# Reading the interface between a minibinder and a tail assembly chaperone

The starting design is a 69-residue minibinder that lays its first helix along a largely helical face of a tail assembly chaperone, with a loop and a second helix adding support.

Target sequence: MTKNTVMPSAADFEAWTQEDEEKALEASAERMKVKHLIKDDGVWFLAPHGHIYKLPLNLSIDDFVRLSDLQSNTEQIQALKDILAAFAGEDAANELAKEPVMVPFNILNDYGEVLSKIQGVELGKSSASASSSKETVAVE

Starting binder: SVRETRQEIALTRQIYETIRNFYIHLMKANPGSEGIQQKLRDAIRKLDANYRKQDGALRAQLGRELAAQ

Binder I15, T18, I19 and F22 meet a mostly nonpolar surface that includes target I77, I83, F105 and L108. At one end, binder T12 and Q54 reach target Q76; at the other, binder H25 rests against target G112, E113 and S116. Every structure and outcome here comes from computation, not from measurement.

## The first helix and its flanks

What happens with K28L in the first helix and L40Q in the second? The pair is predicted to weaken binding. L28 finds target V121, where the lysine only grazed S116 and Q119, and position 40 stays loosely near target F64. Putting a polar amide beside that ring may be the cost, but the two changes cannot be separated.

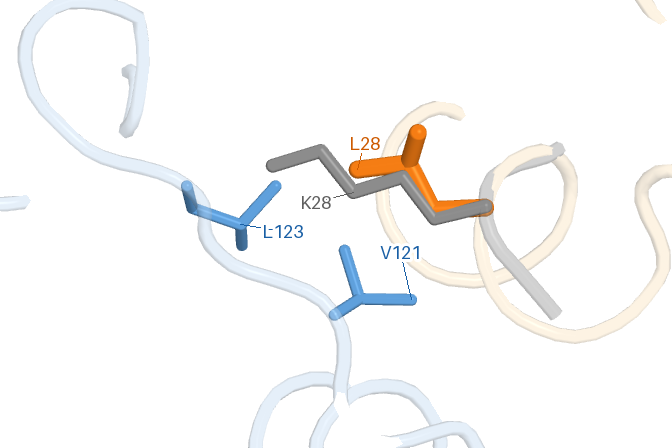
K28L near target V121 and L123, with the old binder overlaid on the new pose (old side chain gray, new orange, target residues blue). Only one of the repeated predictions is pictured each time, with dashes for its possible hydrogen bonds; a bond that most other predictions lack is treated as absent in the text.

How does I15F fare in the first helix? Predicted binding is weaker. The ring keeps isoleucine's contacts with target Q76, I77 and F105 and adds V101, but binder T12 loses target Q76. The extra bulk may unsettle its neighbors.

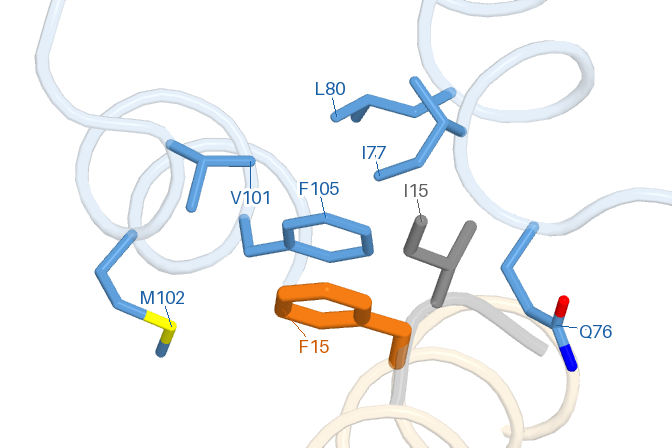
I15F among target Q76, I77, V101 and F105.

What about I15H together with A29L, near the end of that helix? Predicted affinity decreases sharply, and the binder cannot be placed reliably. Histidine may be too polar for the site beside target I77 and F105, though enlarging A29 against target L115 could also contribute.

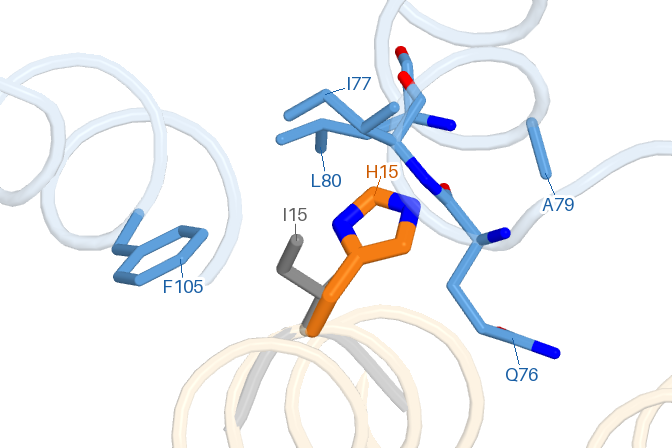
I15H overlaid on the earlier pose, near target Q76, I77 and F105.

## The second helix and the turn leading into it

What does L47N do in the second helix? It is predicted to strengthen binding, and the variant becomes the parent sequence, on which the next changes are made. Leucine only brushed target Q76, whereas asparagine hydrogen-bonds to it, and binder N50 gains contacts with target N73 and T74. In this pose, an amide seems to suit the polar patch.

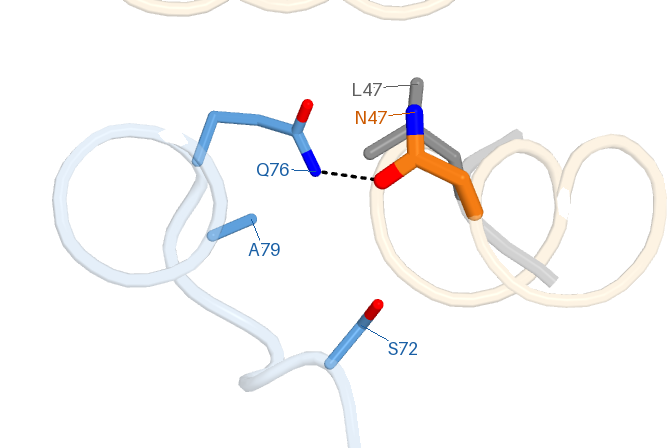
L47N beside target S72, Q76 and A79.

How do Y23F and A29Y, in the stretch before the turn, compare with that parent sequence? They rank far worse. F23 keeps target L67 but trades I83 for Q71. Position 29, which by now touches target Q119, instead reaches L59, F64, L115 and I118 as a tyrosine. Meanwhile binder N47 loses its hydrogen bond, so the added packing may come at the expense of the fit elsewhere.

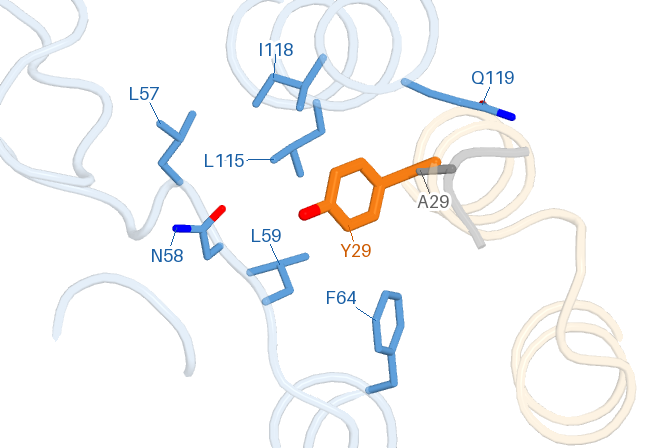
A29Y among target L59, F64, L115 and I118.

What comes of S33D, in the connecting loop? The variant is predicted to bind better and is carried forward. Neither serine nor aspartate holds a steady contact with the target. Binder L11 gains target F105 while binder H25 loses target S116, which leaves the improvement unexplained.

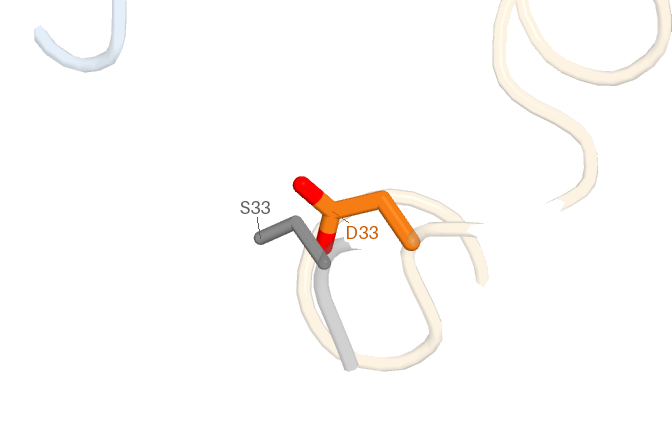
S33D, with no target residue close enough to draw.

Suppose the second helix takes K46H and N50W: what follows? Predicted binding is much weaker. K46 hydrogen-bonded to the backbone of target S68 and L70, while H46 simply leans on Q71. N50 nestled against target S72, N73 and T74 and bonded to the N73 backbone, while W50 only skims T74 and E75. Losing these backbone bonds is a plausible cause.

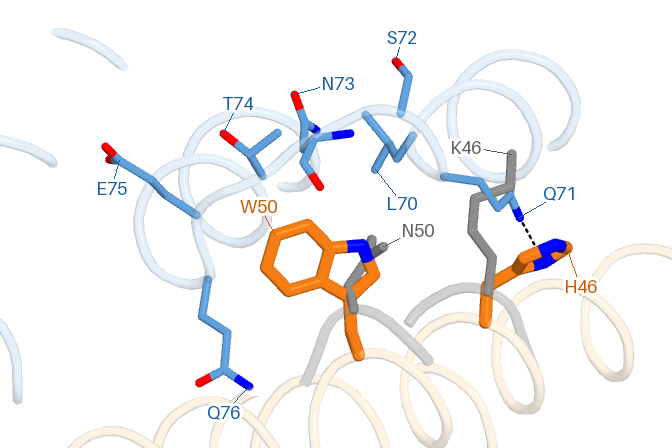
K46H and N50W along the target stretch from L70 to Q76.

## The face opposite target F105 and L108

Where does F22Y, at the center of the interface, leave the design? It ranks far worse, and no dependable pose emerges. F22 sits among target I83, F87, L108, Y111 and G112. Tyrosine adds only a hydroxyl, so this largely nonpolar pocket probably lacks room or a bonding partner for it.

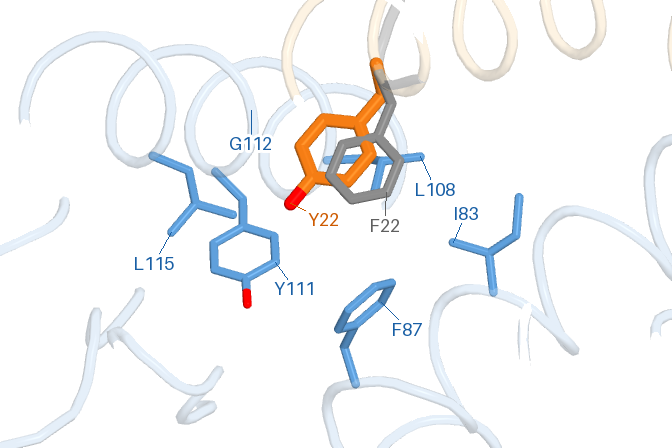
F22Y overlaid on the earlier pose, among target I83, F87, L108 and Y111.

And Q14W, two turns earlier? It is predicted to weaken binding greatly. Tryptophan keeps glutamine's contact with target F105 and adds M102, while binder N50 loses target T74. These modest differences do not account for so large a drop.

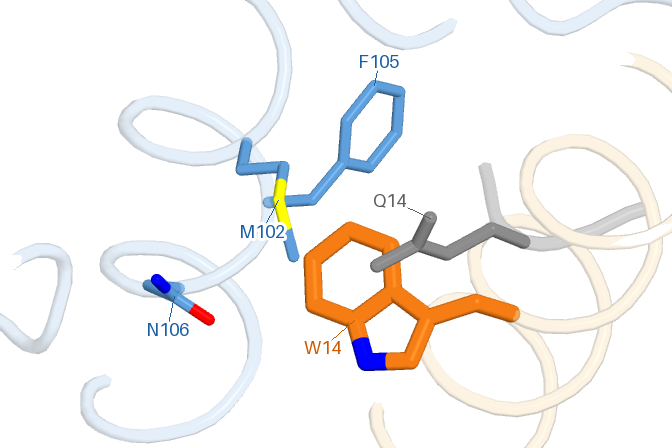
Q14W beside target M102, F105 and N106.

What if Q14M arrives with N47L, which restores the original leucine? Predicted affinity increases, and both changes enter the parent sequence. M14 lies against target M102 as well as F105, while L47 gives up the hydrogen bond to target Q76. The binder shifts, loosening some old contacts as its E8 and T12 form hydrogen bonds to target N73.

Tryptophan also reached M102, so that contact alone is not enough. Flexible methionine may fit where a rigid ring does not, but this round isolates neither change.

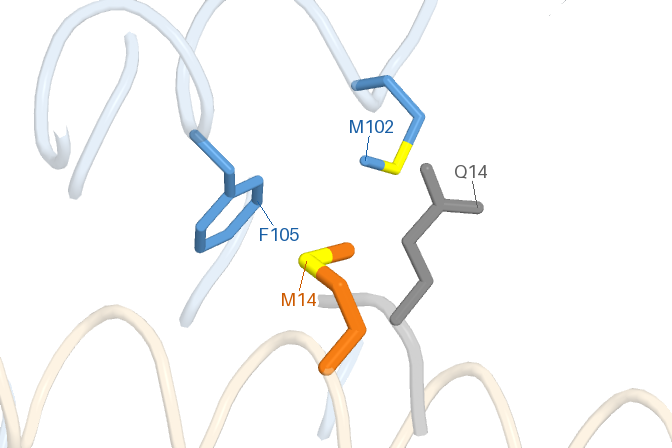
Q14M beside target M102 and F105.

Farther along the first helix, what is the effect of L26M? Predicted binding is about the same, so leucine stays. Methionine keeps the contact with target I61 and adds G112 and L115, but binder A29 loses its own contact with target L115. The gain and loss may cancel.

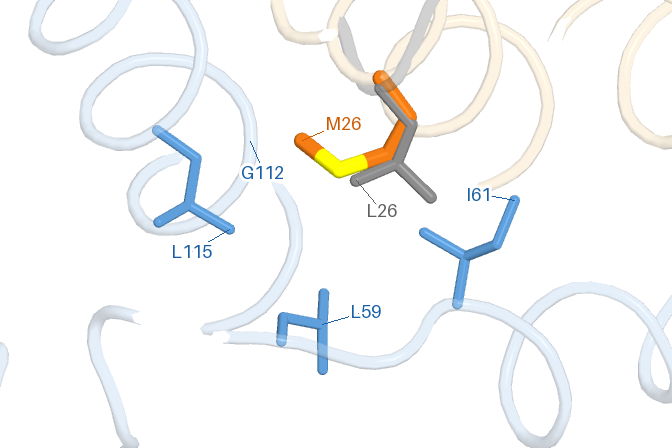
L26M among target L59, I61, G112 and L115.

How does F22Y fare now that the pose has shifted? It is again predicted to bind far worse, with no reliable placement. The parent's F22 now touches target F64 along with L108, Y111 and G112. Both arrangements appear to disfavor the hydroxyl.

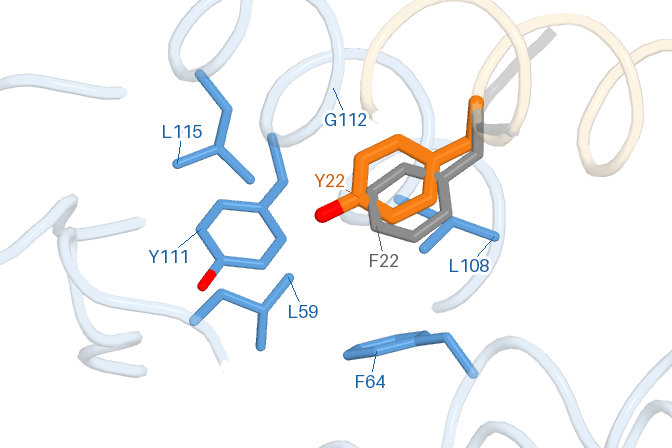
F22Y overlaid on the earlier pose, among target F64, L108, Y111 and G112.

## The polar contacts and the rim

What do L11H and N50T, one on each helix, do together? Predicted affinity falls steeply, and the pose becomes uncertain. L11 made only glancing contact with target N73, whereas N50 hydrogen-bonded to the backbone of target Q71. The shorter, branched threonine might miss that bond, although histidine could share the blame.

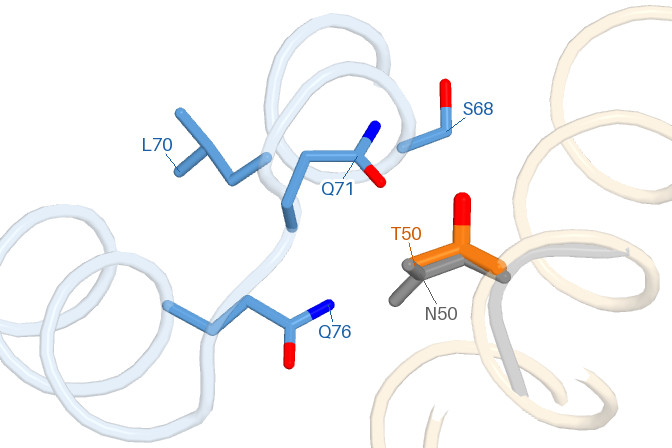
N50T overlaid on the earlier pose, near target S68, L70, Q71 and Q76.

What about P31D in the loop with N50D? This round ranks far worse. D31 hardly reaches target Q119, where proline rested, and D50 moves from target Q71 to T74. The binder shifts, and its E8, T12 and I15 all lose target N73. Aspartate's side chain cannot donate a hydrogen bond as asparagine's can, and removing proline may loosen the loop; either could matter.

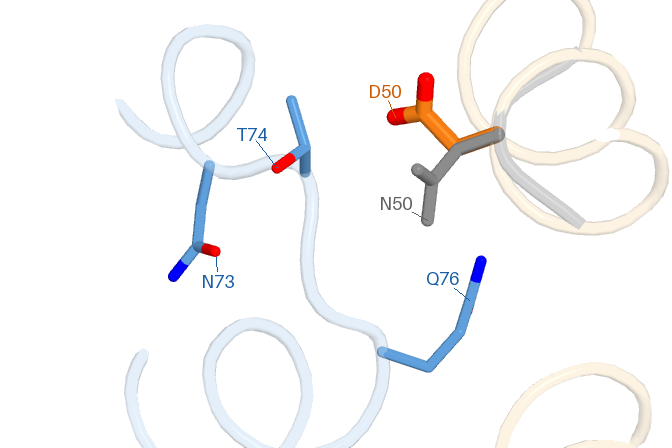
N50D near target N73, T74 and Q76, with the old binder overlaid on the new pose.

How does the first helix respond to T18N and H25N? Predicted binding is far weaker. N18 bonds to the backbone of target F105 but lacks threonine's contact with L108. N25 keeps target G112 but gives up E113 and the hydrogen bond to S116. The pose moves and the bonds to target N73 disappear, suggesting that one or both original residues help seat the helix.

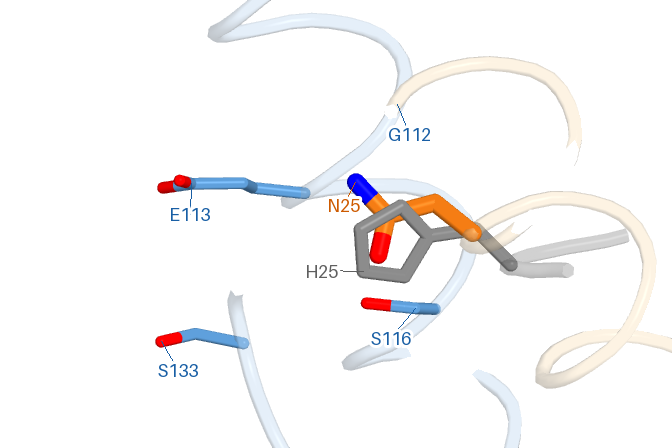
H25N near target G112, E113 and S116.

What does A29S do at that helix's end? Predicted affinity is essentially unchanged, and alanine is kept. Serine replaces packing against target L115 with hydrogen bonds to the backbone of L115 and S116. These may only repay the cost of stripping water from the hydroxyl.

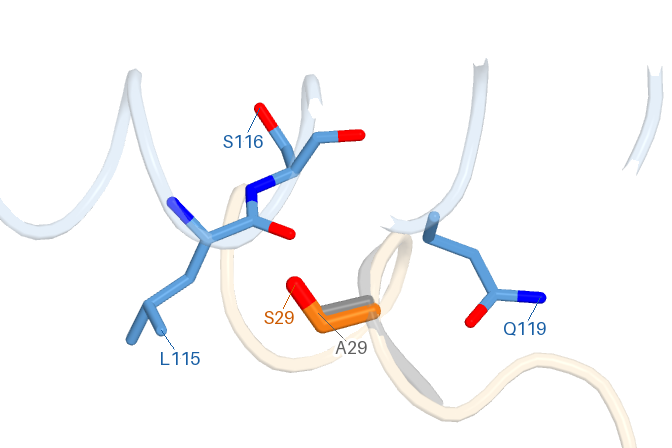
A29S beside target L115, S116 and Q119.

And I24E, on the side of the first helix? It ranks about level, so the parent sequence stands. Isoleucine scarcely met target V137 and glutamate has no lasting contact, consistent with a position outside the main interface.

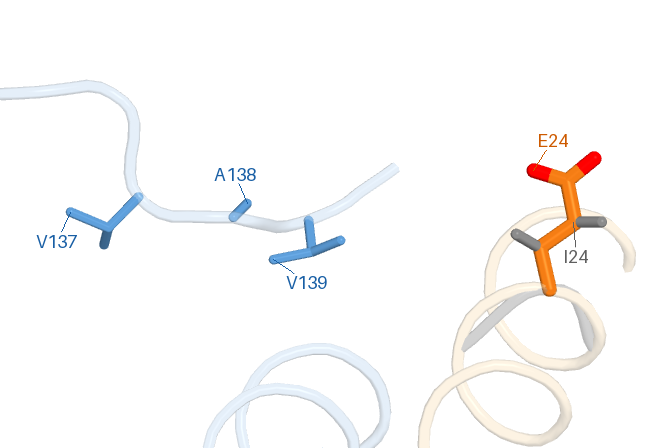
I24E near target V137, A138 and V139.

## The whole interface

The best design carries Q14M and S33D, with position 47 back at leucine. It ranks far better than the start, and its interface is predicted with confidence.

Final binder: SVRETRQEIALTRMIYETIRNFYIHLMKANPGDEGIQQKLRDAIRKLDANYRKQDGALRAQLGRELAAQ

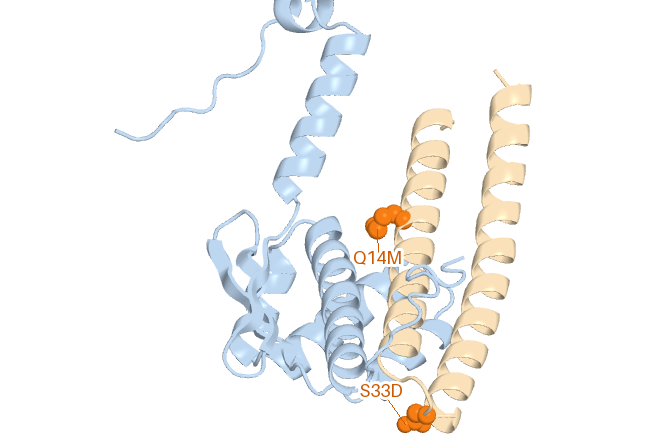
The final complex, with the target pale blue, the binder pale orange and the side chains changed by Q14M and S33D as orange spheres.

What, then, does this target want? The predictions favor a closely fitted, mostly nonpolar stripe on the first helix. Binder F22 supplies a plain aromatic ring among target F64, L108, Y111 and G112, while the moderately sized M14, I15, T18 and I19 gather around target F105. Binder L26, I36 and L40 cover target I61.

Around that core, the predictions favor polar side chains with partners. Binder E8, T12 and Q54 hydrogen-bond to target N73, binder H25 to target S116, and binder Y23 and N50 to the target's backbone. Binder K39 and K46 form salt bridges with target D62 and D69, respectively. Aspartate is favored at binder position 33 for reasons the contacts do not reveal, and positions 24, 26 and 29 each tolerate at least one alternative.

The predictions argue most directly against a hydroxyl on F22 and against large rings at 14 or 15. They also favor keeping T18, Y23, H25, K46 and N50, though that evidence comes only from paired changes.